The target was a bacterial antibiotic biosynthesis monooxygenase.

Target sequence: MSKTAVIAKIVAAPGRRDEAVSVLEKLFSAVSEEPGTEQYILHTDTRDEDTIWMYELYTDDEALAVHSSSETMAIVFGEIGPLLGAAPELIVLEAKRAKATDV

Starting antibody Fv, numbered sequentially along each chain: VH: QVQLVESGPGRVKPSQTLSLTCTVSGDSISIYGDYLNWIRQPAGKELEWIGRILLGMGPFYNPSLKSRVTISVDRSKNEFSLTLNSVTAADTAVYFCGRHSQSSKEDYWGQGTLVTVSS VL: AIQMTQSPSTLSASVGDRVTITCRASQDINNYLAWYQQKPGKAPKLLIYDASTLYSGVPTRFSGSGSGTEFTLTISSLQPDDFASYYCQQYGVYVTFGRGTKVEIK

Predicted structure:
């Protein structure tokens, strides 16, 4: 079965991207204890100073649902909401092939 | 077609926890950019958004309620739920669940369920 | 939090009238605004999203306009089915509804 990948676009309010990054970094301790969350990469956009990109790889759709429903996610998104300038956007993907990781 | 139906107790005593479930039929709960919402409306009053969750991201809650609110998803049952702690009479309302697709802009609401908070 | 100021709160009109309802946002919300219709005892129904895009199946007498902080819902020729309450909704990060406009028969 193919793994589930996510690309998330997170747009900070003007001047608030570094703060938003700091809040999102709190997810990484919880994510490290989620075996179904296989990759979790925080990126800052190189051209749009307000935009953050997440790349995420999950064992399956249920692993994605577990991650989304965690207490840590609720706490972090309660803190990040005031720092955002737009509703987050998600692109959910079926991983078909990868170098250096099993998909 | 796609239907959303709220279920739960119609009456909750003050200081207790209100729990509601939204059952989705006619389609699976989408992992493809759907917001799953809870909204309420006290009798004769305006709509109040409680919160929403986007799978792969996380919940956003109304700041006035966030200390008492949890939204969760059970994809195996095709359901999502609302928990509201420490209720008072001010929490008496009709509660709606909703599903809004980011990509297709489809917008679905349940018919609503009345929850009364009283002794 | 973003506040939505909706006016008027109540509007009396006759069938065939042109009806205009306005919403003002406390800050720039781009075009992230929807309009909903609600009848008593029923869930709201989406009419307009992204400020001006007509939702599938909604009659063309409904139209939306505006961007930034000022938005308008127009019903070009009121029909009997249009007597209802109308709400604007901003949907940036958090969701906020206007207080509603009740459109009543004159």
């Amino acid at each position: 079965m193919s793994k589930t990948a996510v690309i998330a676009k997170i747009v900070a309010a003007p001047g608030r991207r570094d703060e938003a990054v700091s809040v999102l970094e709190k997810l990484f301790s919880a994510v490290s204890e989620e075996p179904g969350t296989e990759q979790y990469i925080l990126h800052t956009d190189t051209r749009d100073e307000d935009t953050i990109w997440m790349y995420e790889l999950y064992t399956d759709d249920e692993a994605l649902a577990v991650h989304s429903s965690s207490e840590t996610m609720a706490i972090v998104f309660g803190e990040i909401g005031p720092l955002l300038g737009a509703a987050p956007e998600l692109i959910v993907l079926e991983a078909k092939r990868a170098k250096a990781t099993d998909v | 077609q796609v239907q959303l139906v709220e279920s739960g107790p119609g009456r909750v005593k003050p200081s207790q926890t209100l729990s509601l479930t939204c059952t989705v039929s006619g389609d699976s709960i989408s992992i493809y950019g759907d917001y799953l919402n809870w909204i309420r409306q006290p009798a004769g009053k305006e709509l109040e958004w409680i919160g929403r969750i986007l799978l792969g991201m996380g919940p956003f809650y109304n700041p006035s309620l966030k200390s008492r609110v949890t939204i969760s998803v059970d994809r195996s049952k095709n359901e999502f739920s609302l928990t509201l702690n420490s209720v008072t009479a001010a929490d008496t309302a009709v509660y709606f669940c909703g599903r809004h697709s980011q990509s297709s802009k489809e917008d679905y609401w349940g018919q609503g369920t009345l929850v009364t908070v009283s002794s | 939090a973003i506040q939505m100021t909706q006016s008027p709160s109540t509007l009396s009109a006759s069938v065939g009238d042109r009806v205009t309802i306005t919403c003002r946002a406390s800050q720039d919300i781009n075009n992230y605004l929807a309009w909903y219709q609600q009848k008593p005892g029923k869930a709201p129904k989406l009419l307009i999203y992204d400020a001006s895009t007509l939702y599938s199946g909604v009659p063309t007498r409904f139209s939306g306009s505006g961007s930034g902080t000022e938005f308008t819902l127009t019903i070009s020729s009121l029909q009997p089915d249009d007597f209802a309450s109308y709400y604007c909704q901003q949907y940036g990060v958090y969701v906020t509804f206007g207080r509603g406009t009740k459109v009543e028969i004159k």

All structures and binding outcomes were predicted from modeled antibody–target complexes rather than measured.

## Mutant 1

Light-chain G92→T replaced a CDR-L3 glycine that grazed target A86 and A87. Upon this substitution, the complex was predicted to form about as readily. Threonine only brushed target A87, apparently adding little useful surface. The starting Fv remained the parent sequence.

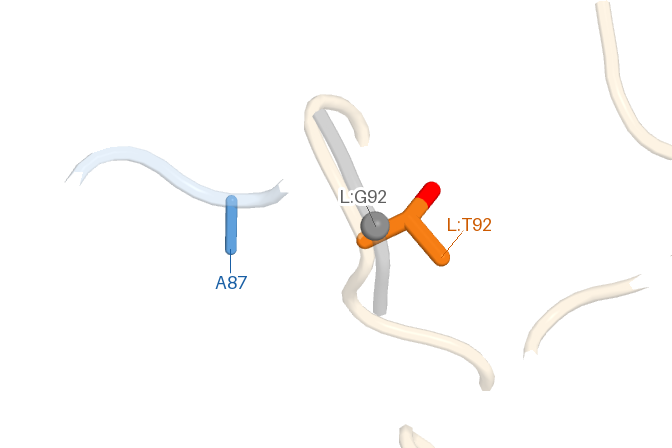
Light-chain G92→T beside target A87, with the old residue in gray, the new in orange and the target in blue. Dashes in these pictures mark polar contacts in a single prediction; a bond that most other predictions lack is treated as absent in the text.

## Mutant 2

Heavy-chain G56→K + light-chain G92→F replaced two glycines: the first, in CDR-H2, hydrogen-bonded through its backbone to target S68, and the second grazed target A86 and A87. This mutant was predicted to be a weaker binder than the parent sequence and was dropped.

Lysine traded the hydrogen bond for a salt bridge to target E56 and packing against L90. Phenylalanine lay against target G85 and A86, with a backbone hydrogen bond to A87. These added contacts did not explain the decline.

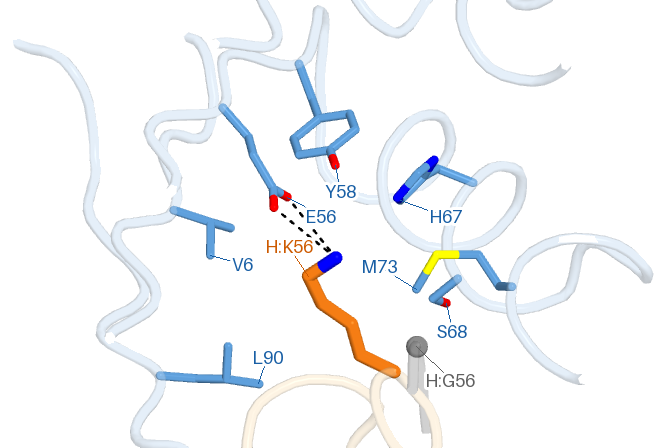
Heavy-chain G56→K near target E56, S68 and L90, with the parent laid onto the mutant's pose.

## Mutant 3

Light-chain Y94→I replaced a CDR-L3 tyrosine resting on target G81. The change was computed to destabilize binding and was not kept. Isoleucine made no consistent target contact. Glycine leaves a helix backbone exposed, and a flat ring probably covered it better than a shorter, branched side chain.

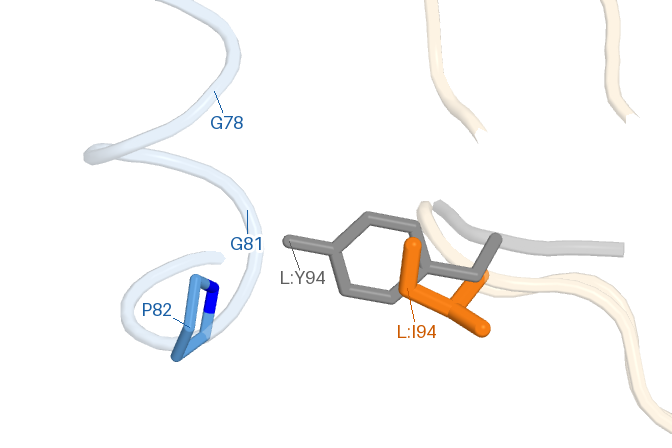
Light-chain Y94→I with target G78, G81 and P82.

## Mutant 4

Heavy-chain L55→V shortened a CDR-H2 residue in marginal contact with target S68 and L90. The prediction was a probable wash, and the parent sequence stood. Valine skimmed target L90. Elsewhere, heavy-chain M57 gained contact with target M73 while light-chain Y94 lost its packing against target G81, shifts that may have offset each other.

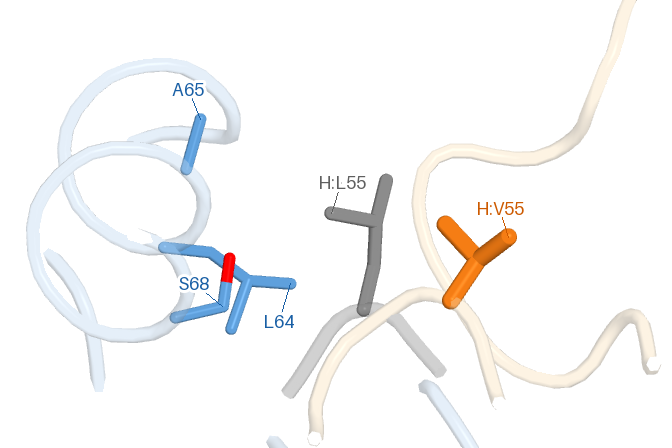
Heavy-chain L55→V with target L64, A65 and S68.

## Mutant 5

Heavy-chain F60→Y + light-chain Y94→R altered the CDR-H2 ring lying against target F77 and P88 and the ring covering target G81. Carrying both, the antibody was expected to attach far less firmly, and the pair was discarded.

The mutant could not be placed reliably on the target, so its contacts were unknown. Adding a hydroxyl and a charge to largely nonpolar contacts may have been costly, but the two effects were not separated.

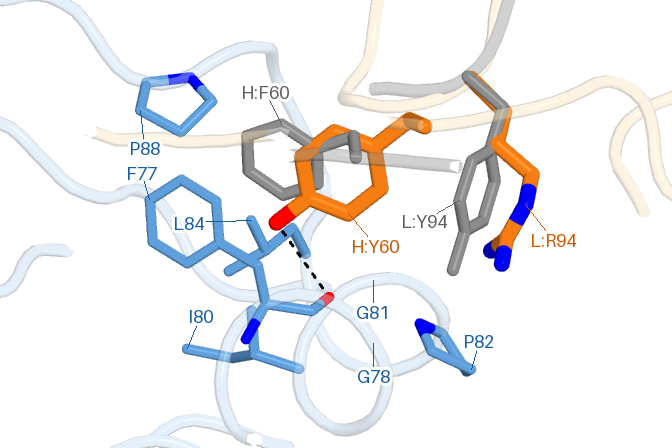
Heavy-chain F60→Y + light-chain Y94→R with target F77, G81, L84 and P88.

## Mutant 6

Heavy-chain G58→M replaced a CDR-H2 glycine just within reach of target S68, M73 and F77. Once it was made, the modeled interaction stayed about as strong, and the parent sequence was retained. Methionine settled against target A74 and F77, but light-chain V93 lost its packing against target G81, possibly canceling the gain.

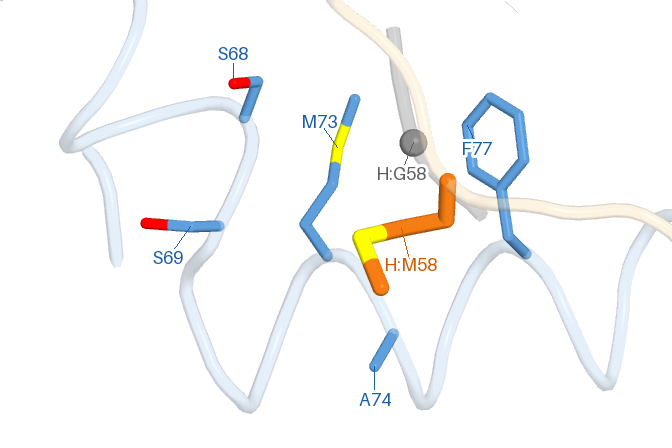
Heavy-chain G58→M with target S68, M73, A74 and F77.

## Mutant 7

Heavy-chain M57→F changed a CDR-H2 residue nestled among target I10, F77, P88 and L90. Upon substitution, the complex was predicted to form about as readily, so methionine stayed. Phenylalanine kept those contacts and also reached target A8, suggesting that this hydrophobic patch accommodated a ring without rewarding it.

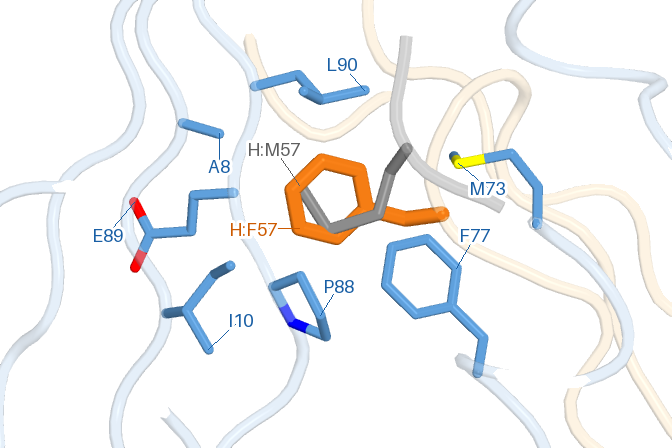
Heavy-chain M57→F with target A8, I10, F77, P88 and L90.

## Mutant 8

Heavy-chain L55→M replaced the leucine that skirted target S68 and L90. The mutant was predicted to be neither a stronger nor a weaker binder and was not adopted. Like valine, methionine only brushed target L90, consistent with a peripheral, tolerant position.

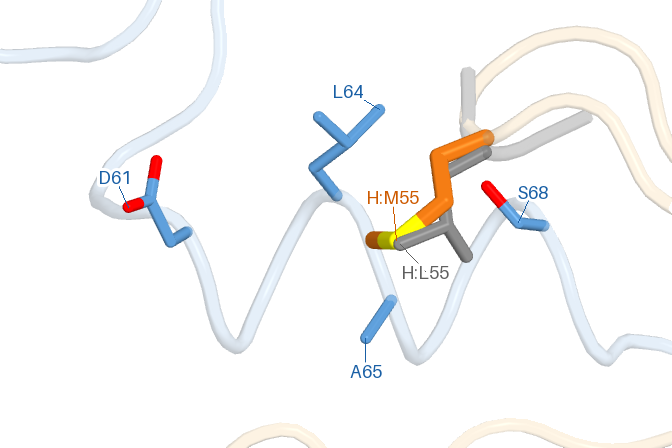
Heavy-chain L55→M with target D61, L64, A65 and S68.

## Mutant 9

Heavy-chain G58→A added a methyl group where glycine lightly touched target S68, M73 and F77. The change was computed to stabilize binding, and this mutant became the parent sequence.

Alanine packed against target F77. Methionine had also reached that ring, but with the loss of a light-chain contact. The methyl group probably filled a small gap without disturbing the rest of the interface.

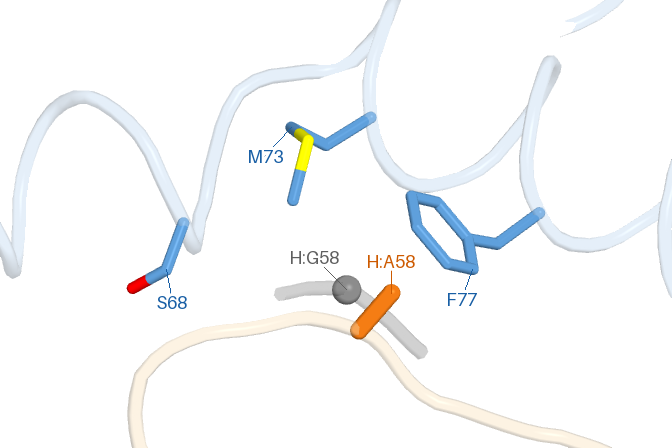
Heavy-chain G58→A with target S68, M73 and F77.

## Mutant 10

Light-chain Y94→N removed the ring over target G81. The prediction was a probable impairment, and tyrosine was retained. Asparagine, like isoleucine, held no stable target contact. Declines with both polar and nonpolar replacements suggested that the ring's reach and shape mattered more than polarity.

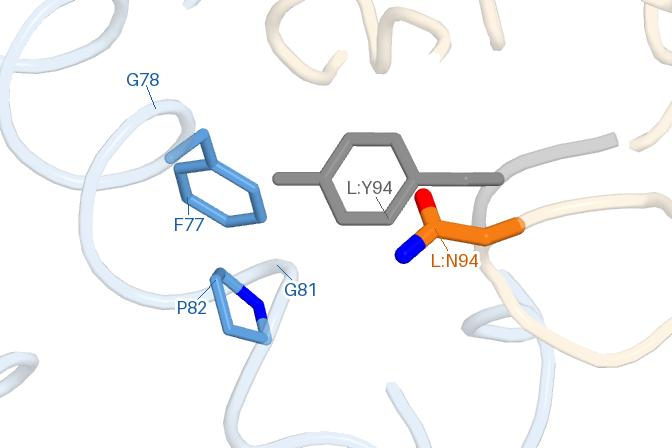
Light-chain Y94→N with target F77, G78, G81 and P82.

## Mutant 11

Heavy-chain Y32→A + M57→A trimmed two large side chains. In the parent sequence, the CDR-H1 tyrosine contacted target L64 and V92, and the methionine contacted target F77, P88 and L90. Carrying both alanines, the antibody was expected to attach about as firmly, and neither was carried forward.

Heavy-chain A32 only grazed target V92, while heavy-chain A57 still met target F77. The lost packing appeared dispensable, although opposing effects of the two substitutions could not be excluded.

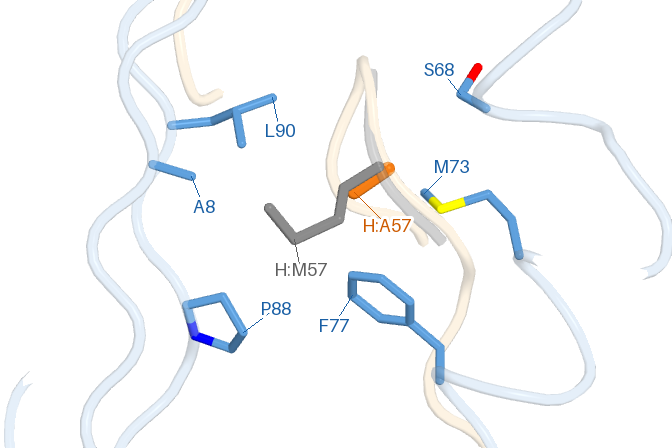
Heavy-chain M57→A with target F77, P88 and L90.

## Mutant 12

Heavy-chain G33→Y + Q102→N changed a CDR-H1 glycine that brushed target L90 and a CDR-H3 glutamine that lay against target E89. Once both were made, the modeled interaction was severely undermined, and the pair was rejected.

Tyrosine still only brushed target L90, asparagine scarcely reached target P88 and E89, and heavy-chain Y32 lost its packing against target L64. The shorter amide may have fallen short of the target strand, or the added bulk may have shifted CDR-H1.

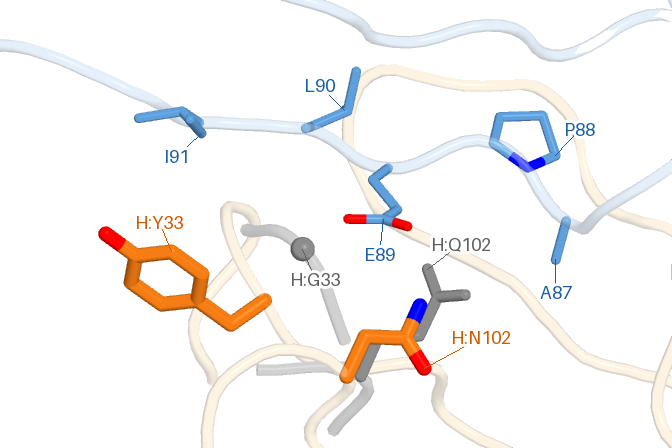
Heavy-chain G33→Y + Q102→N with target P88, E89 and L90.

## Mutant 13

Heavy-chain G56→A + A58→N enlarged a glycine in slight contact with target L64, S68 and L90 and the alanine against target F77. Upon these substitutions, the complex was predicted to form far less readily, and the parent sequence stood.

Heavy-chain A56 had no lasting target contact, heavy-chain N58 still met target F77, and light-chain Y94 came away from target G81. The loop may have needed glycine's flexibility at position 56, as mutant 2 also hinted, or a polar amide may have suited the aromatic surface poorly.

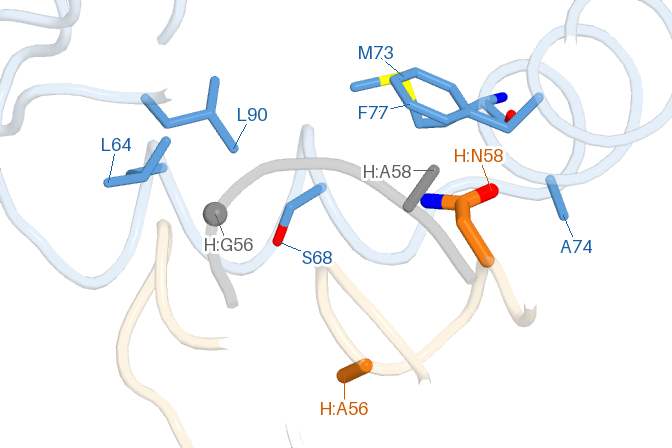
Heavy-chain G56→A + A58→N with target L64, S68, F77 and L90.

## Mutant 14

Heavy-chain F60→V removed the ring bridging target F77 and P88. The mutant was predicted to be a much weaker binder than the parent sequence and was set aside. Valine made no consistent target contact, and light-chain Y94 also lost its packing against target G81. The phenylalanine probably served as an anchor that helped seat the neighboring light-chain loop.

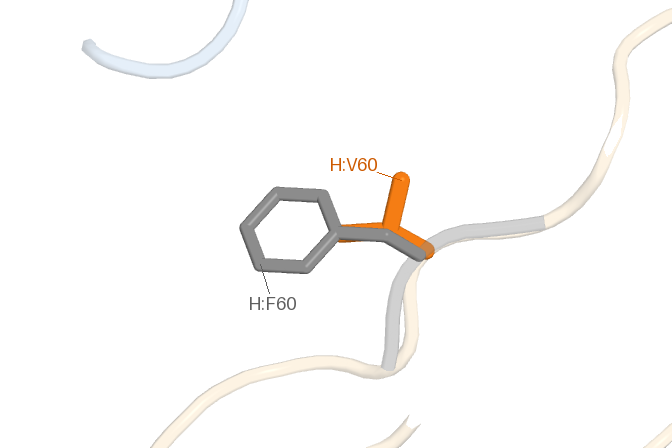
Heavy-chain F60→V, with the parent laid onto the mutant's pose.

## Mutant 15

Heavy-chain Y32→A + Y35→F changed two CDR-H1 tyrosines. The first contacted target L64 and V92, while the second rested on target A87 and hydrogen-bonded to the backbone of target P88. The pair was computed to stabilize binding and entered the parent sequence.

Heavy-chain A32 only skimmed target L64, L90 and V92, and heavy-chain F35 grazed target A87 and P88 without the hydrogen bond. However, heavy-chain I31 gained packing against target D61, L64 and A65. The smaller side chains may have let the loop settle against that helix. Neither substitution was tested alone, so the credit belonged to the pair.

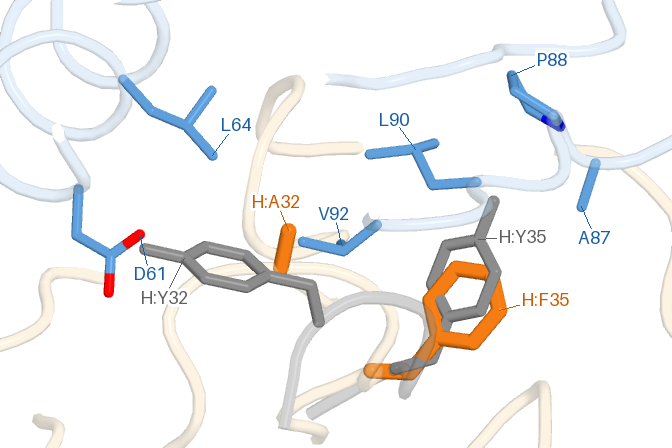
Heavy-chain Y32→A + Y35→F with target D61, L64, A87, P88 and V92.

## Final design and target preferences

The best design was mutant 15, which carried heavy-chain Y32→A + Y35→F + G58→A and an unchanged light chain. It was predicted to bind far better than the starting Fv, and its interface was modeled with confidence.

Final sequence: VH: QVQLVESGPGRVKPSQTLSLTCTVSGDSISIAGDFLNWIRQPAGKELEWIGRILLGMAPFYNPSLKSRVTISVDRSKNEFSLTLNSVTAADTAVYFCGRHSQSSKEDYWGQGTLVTVSS VL: AIQMTQSPSTLSASVGDRVTITCRASQDINNYLAWYQQKPGKAPKLLIYDASTLYSGVPTRFSGSGSGTEFTLTISSLQPDDFASYYCQQYGVYVTFGRGTKVEIK

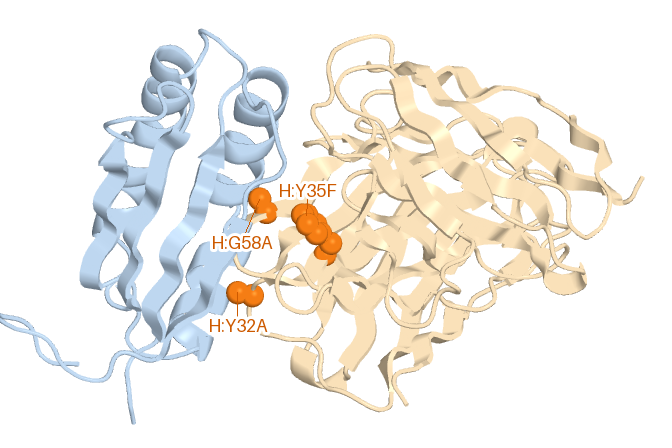
The final complex, with the target in pale blue, the antibody in pale orange and the side chains that differ from the start as orange spheres.

The predictions favored a close, largely nonpolar fit around target F77, P88 and L90. Heavy-chain L54, M57, A58 and F60 covered this patch, with phenylalanine preferred at position 60 and a small alanine at 58. Heavy-chain positions 55 and 57 tolerated the other nonpolar residues tried. Light-chain V93 and Y94 covered target G81, and tyrosine was the best residue tested at 94.

Nearby, the predictions favored heavy-chain A32 and F35 together, with heavy-chain I31 against the target helix bearing D61, L64 and A65. Heavy-chain Q102 supplied hydrogen bonds to the target backbone at P88 and L90.

The predictions argued against removing the rings at heavy-chain 60 or light-chain 94. On evidence from paired substitutions only, they also disfavored enlarging heavy-chain G33 or G56, shortening heavy-chain Q102, and adding polar groups at heavy-chain 58 or 60. Extra contacts alone did not reliably improve predicted binding.